An exposed phenylalanine lies beside two glutamates on a mostly helical face of IscX, an Fe-S cluster assembly protein from Bacteroidota and the target of this antibody Fv. All structures and outcomes here are computed predictions, untested by experiment.

Target sequence: MNHFEPPIKWSDHEDVAMALYEKFGDDFTEAKIYRIRFTELIDWVLSLPNFEGTREQANEGHLEQIQAKWVYEWRDNQ

Starting design: VH: QVQLVQSGAEVKKPGASVKVSCKAFGYTETNYLIHWVRQAPGQGLEWVGWILFNSGETNYAQKFQGRVTMTRDTSISTAYMELSRLRSDDTAVYYCARLIVFEEDEHIWGQGTMVTVSS VL: DIQMTQSPSSVSASVGDRVTIACRASESTIGILNWYQQRPGKAPQLLIYAASLLKSGVPSRFSGSGSGTDFTLTINSLQPEDFATYYCQQLDDGFWTFGGGTKLEIK

A model of the two together, with the target as the first chain:
């Protein structure tokens, strides 16, 4: 039984993006990913299992990298 | 409508410092980055760094470490870039900008501030 | 910091031509690669993001491609309003880096 997974933070852009891709899957396409409002993206990241961070720690630099890496993760799995 | 308005042109001597201001209008949130990008006459764009307006956290290009200081005053919605120990090759137009790509109406550049460094 | 090399530094072309501009990163990265257009006397404007996605309102004659270290911007059927300087730009790990630019002159 696995009792521990390392936490992920706002700066862990690839890990966050992988988690978002896992949650939303192939039907959440790159076009949809780039149409997300940043407030929506913040809410979804804060809801990820094993995420450690606060809304106040989010910033445009983190959010933009997470979205872009989510697009690349989606592309890589097509 | 979000807008970035910069301070006026500056003429400086080598060895001096310059402080350029960038006032933000129409912003309702404070958790954004203000970037500084410069362009020497006839040359390309060069990223100087950013400041997170909310916290004052900064990140500078290696070339400018030790000479640039970015600050902000949240009470007047204004960001600042100060460049010290000026040399003639610091002559450039200095832009402040919000470089977000996903919220398209929020991708905004200031009008630019010409800084001339000459004897 | 990642170095970005653009080629050519300038190009002259006629209306209707196809133009290709190259951008090379010094290291392979999965960071964000963007393209900007700067018209004379104006601030730069975003054209393409994430290597190949057009910003809203950008004409479909513009396209971007590439991965790893090698990226291209292509204009199919050049128009008079495309006279500008084009910059690639990398975002990686909180750092923004611009290429040296390519000046496109229309005959």
């Amino acid at each position: 039984m696995n009792h521990f997974e390392p936490p992920i933070k706002w700066s862990d852009h690839e890990d966050v993006a992988m988690a978002l891709y896992e949650k939303f899957g192939d039907d959440f396409t790159e076009a949809k990913i780039y149409r997300i409002r940043f407030t929506e993206l913040i809410d979804w990241v804060l809801s990820l299992p094993n995420f450690e961070g606060t809304r106040e720690q989010a910033n445009e630099g983190h959010l933009e990298q997470i979205q872009a890496k989510w697009v690349y993760e989606w592309r890589d799995n097509q | 409508q979000v807008q970035l308005v910069q301070s006026g042109a500056e003429v400086k001597k080598p060895g001096a410092s310059v402080k350029v201001s960038c006032k933000a209008f129409g912003y309702t949130e404070t958790n954004y980055l203000i970037h500084w990008v410069r362009q020497a006459p006839g040359q390309g764009l060069e990223w100087v760094g950013w400041i997170l307006f909310n916290s004052g956290e900064t990140n500078y290009a290696q070339k400018f470490q030790g000479r640039v200081t970015m600050t902000r005053d949240t009470s007047i919605s204004t960001a600042y870039m100060e460049l010290s120990r000026l040399r003639s090759d610091d002559t450039a137009v200095y832009y402040c900008a919000r470089l977000i790509v996903f919220e398209e109406d929020e991708h905004i550049w200031g009008q630019g501030t010409m800084v001339t460094v000459s004897s | 910091d990642i170095q970005m090399t653009q080629s050519p530094s300038s190009v002259s072309a006629s209306v209707g031509d196809r133009v290709t501009i190259a951008c090379r990163a010094s290291e392979s990265t999965i960071g964000i690669l963007n393209w900007y257009q700067q018209r004379p006397g104006k601030a730069p404007q975003l054209l393409i993001y994430a290597a190949s996605l057009l910003k809203s309102g950008v004409p479909s004659r513009f396209s971007g491609s590439g991965s790893g270290t090698d990226f291209t911007l292509t204009i199919n059927s050049l128009q008079p309003e495309d006279f500008a300087t084009y910059y690639c730009q990398q975002l990686d790990d909180g750092f923004w880096t611009f290429g040296g630019g390519t000046k496109l002159e229309i005959k």

Numbering is sequential along each chain. Antibody residues carry VH or VL, and the rest belong to the target. Each mutant is compared with the parent, the best design so far.

## VH E103D

What does shortening a CDR-H3 acid with VH E103D do? The mutant ranks lower. VH Glu103 rests against Phe38 and hydrogen-bonds to its backbone, which aspartate may be too short to reach. The mutant has no reliable pose to confirm this.

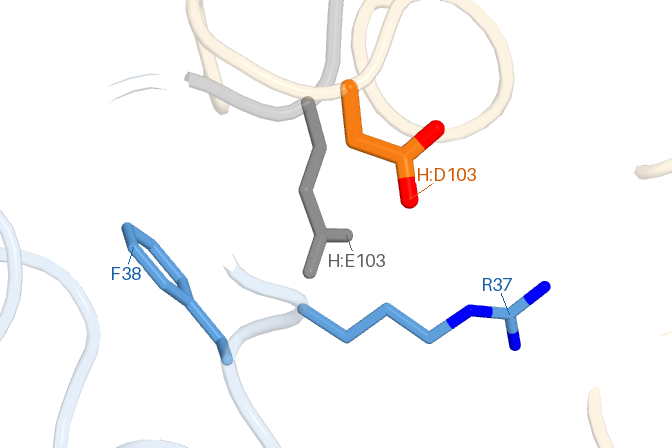
VH E103D near Arg37 and Phe38, with the old side chain gray, the new one orange and target residues blue. Each close-up shows one of several predicted models, with close polar atoms joined by dashes; the text counts only contacts that most of the models share.

## VH I100D

Can CDR-H3 take another acid through VH I100D? The mutation is predicted to diminish binding greatly. VH Ile100 lies against Phe38, Glu60 and Glu64. The new pose is uncertain, but aspartate probably sacrifices nonpolar contact and repels both glutamates.

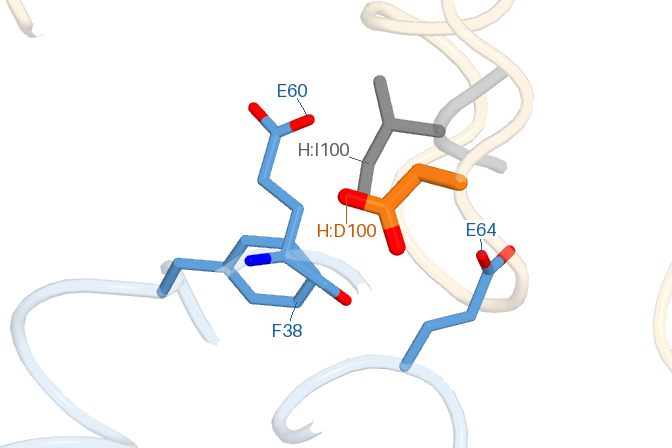
VH I100D laid onto the parent's pose, with Phe38, Glu60 and Glu64.

## VL L91S

How does a small polar residue fare in CDR-L3, with VL L91S? It ranks higher and becomes the parent. Leucine's contacts with Glu64 and Gln65 give way to a hydrogen bond from serine's backbone to Gln65. The backbones of VH Phe102 and VL Gly31 gain bonds to Glu64 and Tyr72 respectively, while VL Ala50 loses its bond to Arg75. A smaller side chain may let the loops settle differently.

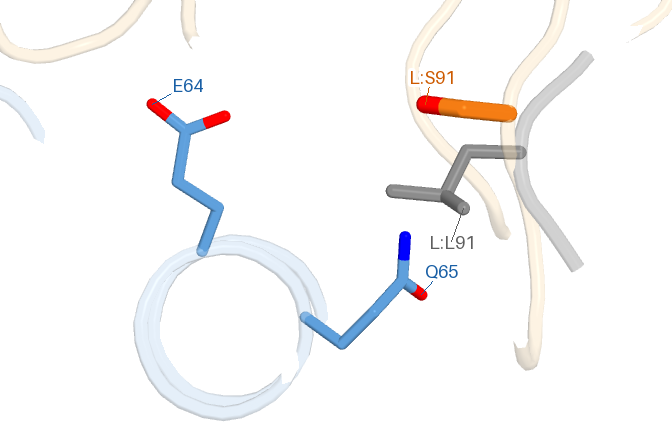
VL L91S beside Glu64 and Gln65.

## VL D92R

What if VL D92R reverses the neighboring charge? The mutant ranks far lower and cannot be placed with confidence. VL Asp92 forms a salt bridge with Lys69, so arginine likely turns attraction into repulsion.

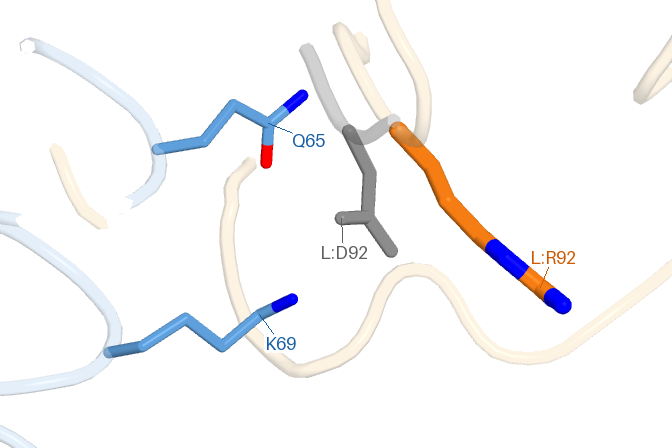
VL D92R near Gln65 and Lys69.

## VL S91K/D92E

Does CDR-L3 suit the longer side chains of VL S91K/D92E? The pair is predicted to diminish binding sharply, leaving no dependable pose. In the parent, these positions engage Gln65 and Lys69. The new lysine may crowd the helix, or glutamate may misalign the salt bridge, but their effects cannot be separated.

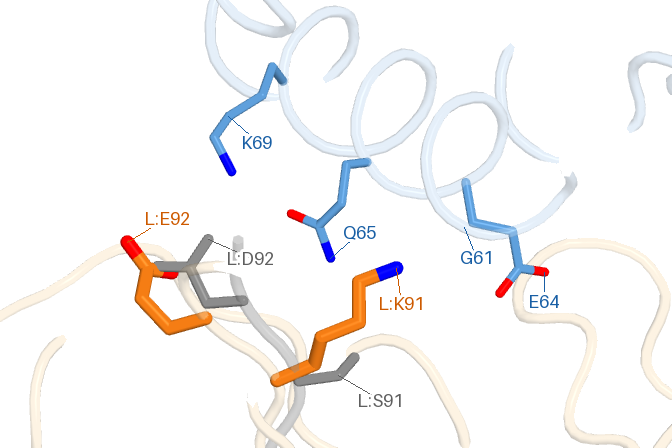
VL S91K/D92E laid onto the parent's pose, with Gly61, Glu64, Gln65 and Lys69.

## VH N54K/E103G

What comes of VH N54K/E103G, spanning CDR-H2 and CDR-H3? It ranks lower. VH position 54 has no lasting target contact before or after. Glycine gives up the Phe38 contacts of VH Glu103, along with its salt bridge to Arg37 in this parent, and the pose shifts. That loss is the likelier cause, though it is not isolated.

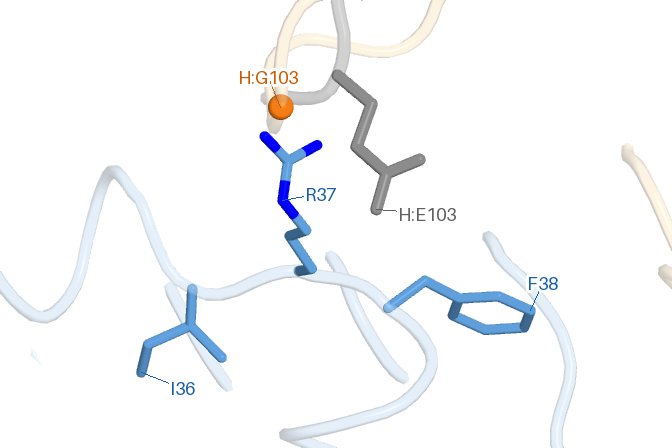
VH E103G near Ile36, Arg37 and Phe38.

## VH E103D with VL Ser91

How does VH E103D fare now that the parent carries VL Ser91? It ranks far lower, with no trustworthy pose. Glutamate reaches both Arg37 and the Phe38 backbone, and keeping its charge without its length appears insufficient.

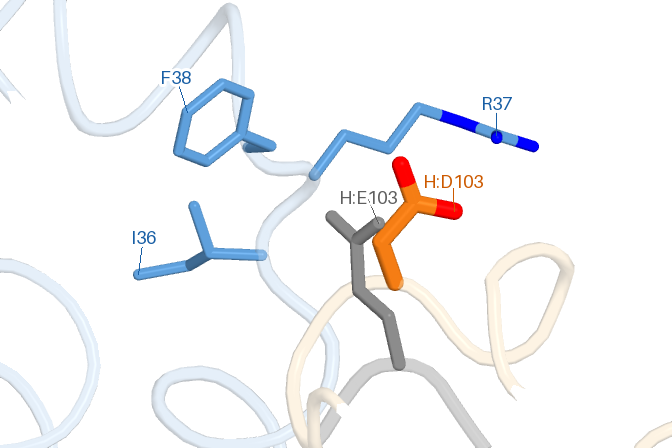
VH E103D beside Ile36, Arg37 and Phe38.

## VH R98D

What happens when VH R98D flips the charge at the base of CDR-H3? Predicted binding diminishes steeply. VH Arg98 pairs with Glu60 in a salt bridge. Aspartate would presumably set acid against acid, although its placement is unresolved.

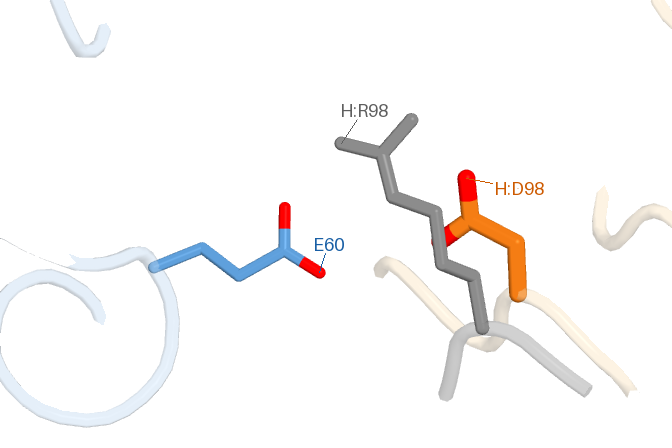
VH R98D laid onto the parent's pose, with Glu60.

## VH L33A

Can VH L33A trim a CDR-H1 side chain? The mutant ranks far lower and finds no convincing pose. VH Leu33 bonds to Glu60 through its backbone, which alanine also has, so the contacts do not explain the result. Leucine's bulk may hold the loop in shape.

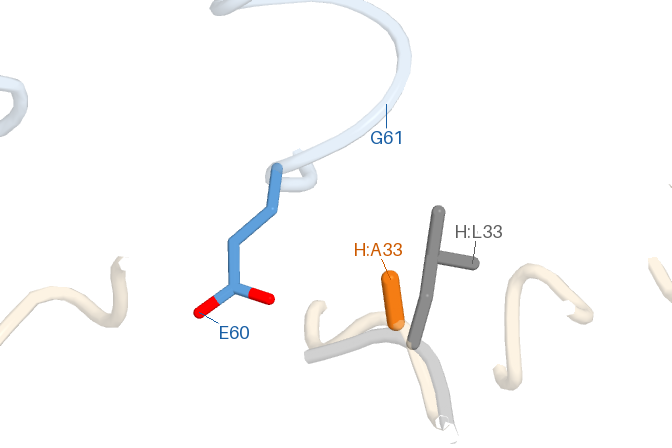
VH L33A near Glu60 and Gly61.

## VH I100L/VL S91Y

What about changing both CDR3 loops with VH I100L/VL S91Y? The combination ranks lower. Leucine still meets Phe38, Glu60 and Glu64, whereas tyrosine loses serine's bond to Gln65 and only grazes the target. The pose shifts, and the VH Phe102 backbone releases Glu64. Tyrosine may be too bulky, but either mutation could contribute.

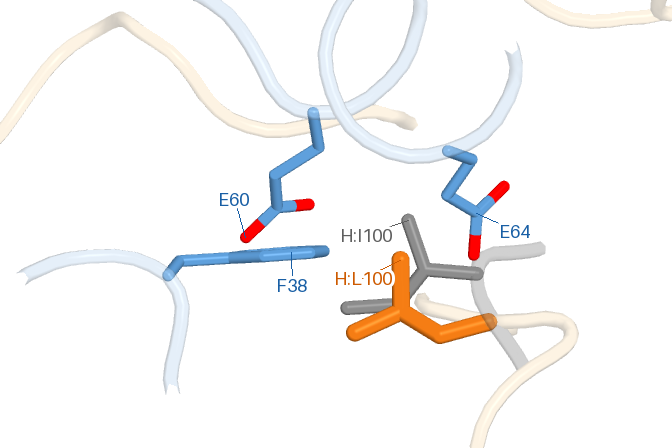
VH I100L against Phe38, Glu60 and Glu64.

## VH L52D/F102L

Where does VH L52D/F102L, in CDR-H2 and CDR-H3, leave the design? The pair is predicted to boost binding and is carried forward. VH Asp52 hydrogen-bonds to Asn59, which leucine merely leaned on, plausibly a better match for a polar amide. VH Leu102 keeps phenylalanine's contacts with Tyr34, Glu64 and Gln67, so the ring seems dispensable. Elsewhere, VH Leu33 meets Asn59 and the VL Asp93 backbone bonds to Gln65, while VL Gly31 releases Tyr72. Neither mutation can take sole credit.

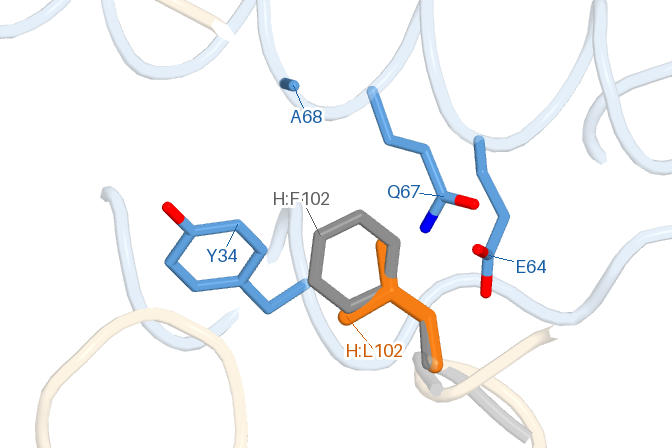
VH F102L among Tyr34, Glu64, Gln67 and Ala68.

## VH I100G/E103D

How does CDR-H3 respond to the smaller residues of VH I100G/E103D? The mutant ranks far lower. Glycine only brushes Glu60, where isoleucine also covered Phe38 and Glu64. VH Asp103 forms a salt bridge with Arg37 but loses Phe38. The pose moves and antibody backbone bonds to Glu60 and Glu64 break, suggesting that the bridge cannot make up for the lost fit.

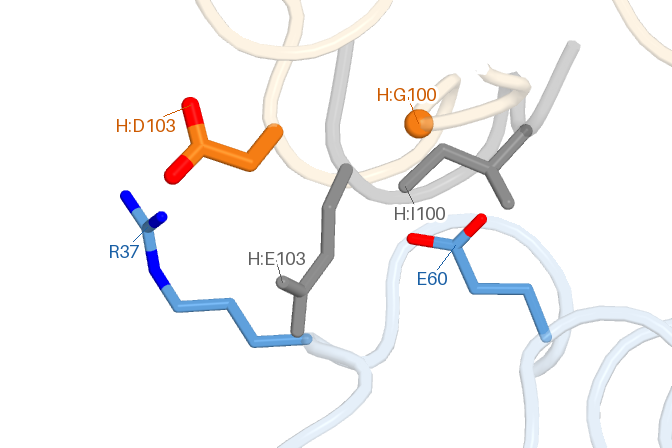
VH I100G/E103D near Arg37 and Glu60, with the parent laid onto the new pose.

## VH L33H

Does a polar ring suit CDR-H1, as in VH L33H? It is predicted to diminish binding markedly. Histidine touches Asn59 and Glu60 but lacks leucine's backbone bond to the latter. In the altered pose, Glu60 also loses its bond to VH Asn31 and its salt bridge with VH Arg98. As with alanine, leucine's shape may be the missing support.

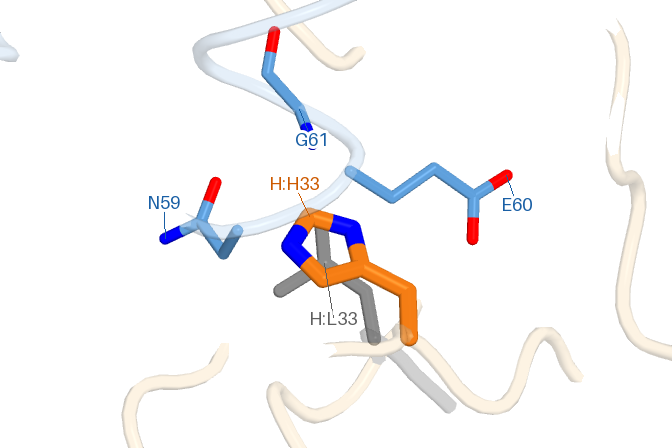
VH L33H beside Asn59, Glu60 and Gly61.

## VL W96Y

What does VL W96Y, a smaller aromatic in CDR-L3, do? It ranks higher and becomes the parent. Tryptophan makes no persistent target contact and tyrosine just skims Gly61, so direct contacts explain little. The smaller ring might ease the fit between neighboring loops.

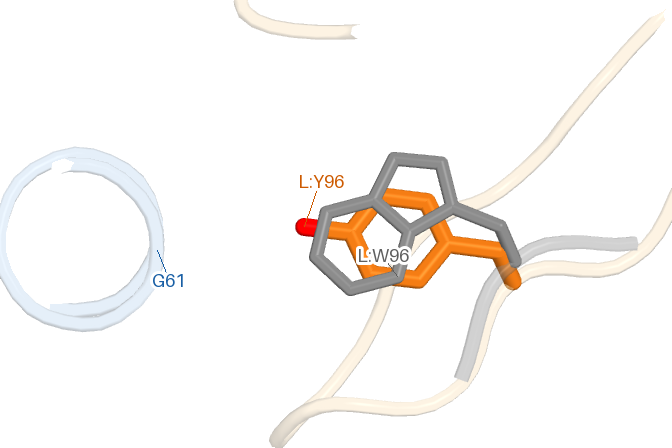
VL W96Y near Gly61.

## VH V101P

What if VH V101P stiffens CDR-H3? Predicted binding diminishes. VH Val101 bonds to Glu64 through its backbone, and proline has no amide hydrogen to donate, a likely reason for the drop. Proline instead sits against Phe38 in a shifted pose, where VH Asn31 loses contacts with Glu56, Asn59 and Glu60.

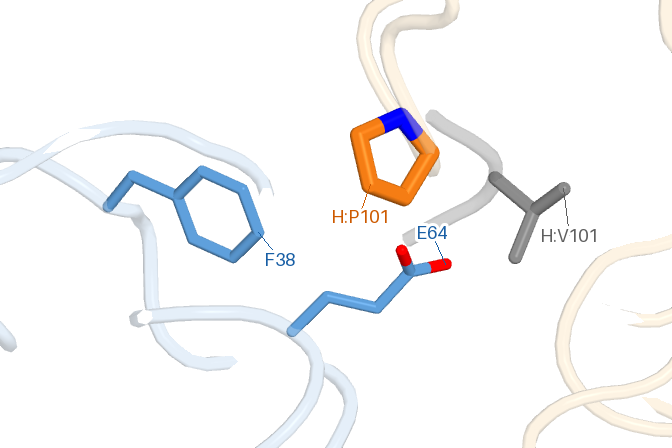
VH V101P with Phe38 and Glu64.

## VH E103D with VL Tyr96

How does VH E103D do in the parent carrying VL Tyr96? It ranks lower. Aspartate surrenders the contacts with Arg37 and Phe38 and scarcely reaches Glu64, while VH Asn31 loses Glu56, Ala58 and Asn59. Length again appears to matter.

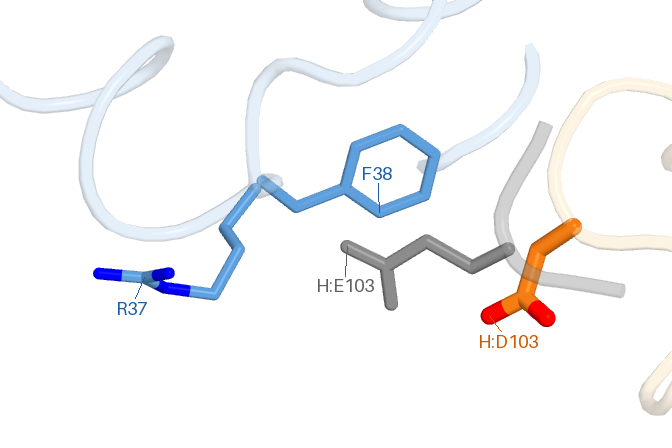
VH E103D near Arg37 and Phe38.

## What IscX wants from a binder

The best design combines VH L52D/F102L with VL L91S/W96Y. It ranks far higher than the start, and its interface is modelled with confidence.

Final design: VH: QVQLVQSGAEVKKPGASVKVSCKAFGYTETNYLIHWVRQAPGQGLEWVGWIDFNSGETNYAQKFQGRVTMTRDTSISTAYMELSRLRSDDTAVYYCARLIVLEEDEHIWGQGTMVTVSS VL: DIQMTQSPSSVSASVGDRVTIACRASESTIGILNWYQQRPGKAPQLLIYAASLLKSGVPSRFSGSGSGTDFTLTINSLQPEDFATYYCQQSDDGFYTFGGGTKLEIK

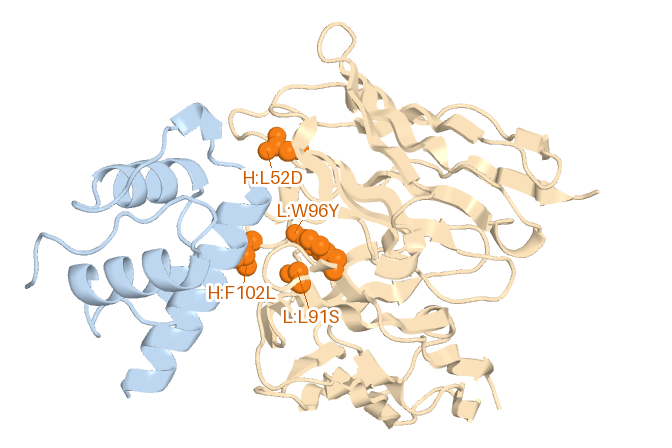
The final complex, with the target pale blue, the binder pale orange and side chains that differ from the start as orange spheres.

The predictions favor an interface built around Glu60 and Glu64. Glu60 takes a positive partner in VH Arg98 and backbone bonds from VH Asn31 and VH Leu33, while Glu64 takes backbone bonds from VH Val101 and VH Leu102. Nonpolar side chains at VH 100 and VH 102 cover Phe38 and Tyr34. Acids suit the basic flanks, with a full-length glutamate at VH 103 for Arg37 and the Phe38 backbone, and VL Asp92 for Lys69.

The rankings also favor a small serine at VL 91, tyrosine at VL 96 and, at least alongside VH Leu102, aspartate at VH 52. They argue against reversing salt-bridge charges, shortening VH Glu103, putting an acid at VH 100 or proline at VH 101, and trading VH Leu33 for alanine or histidine.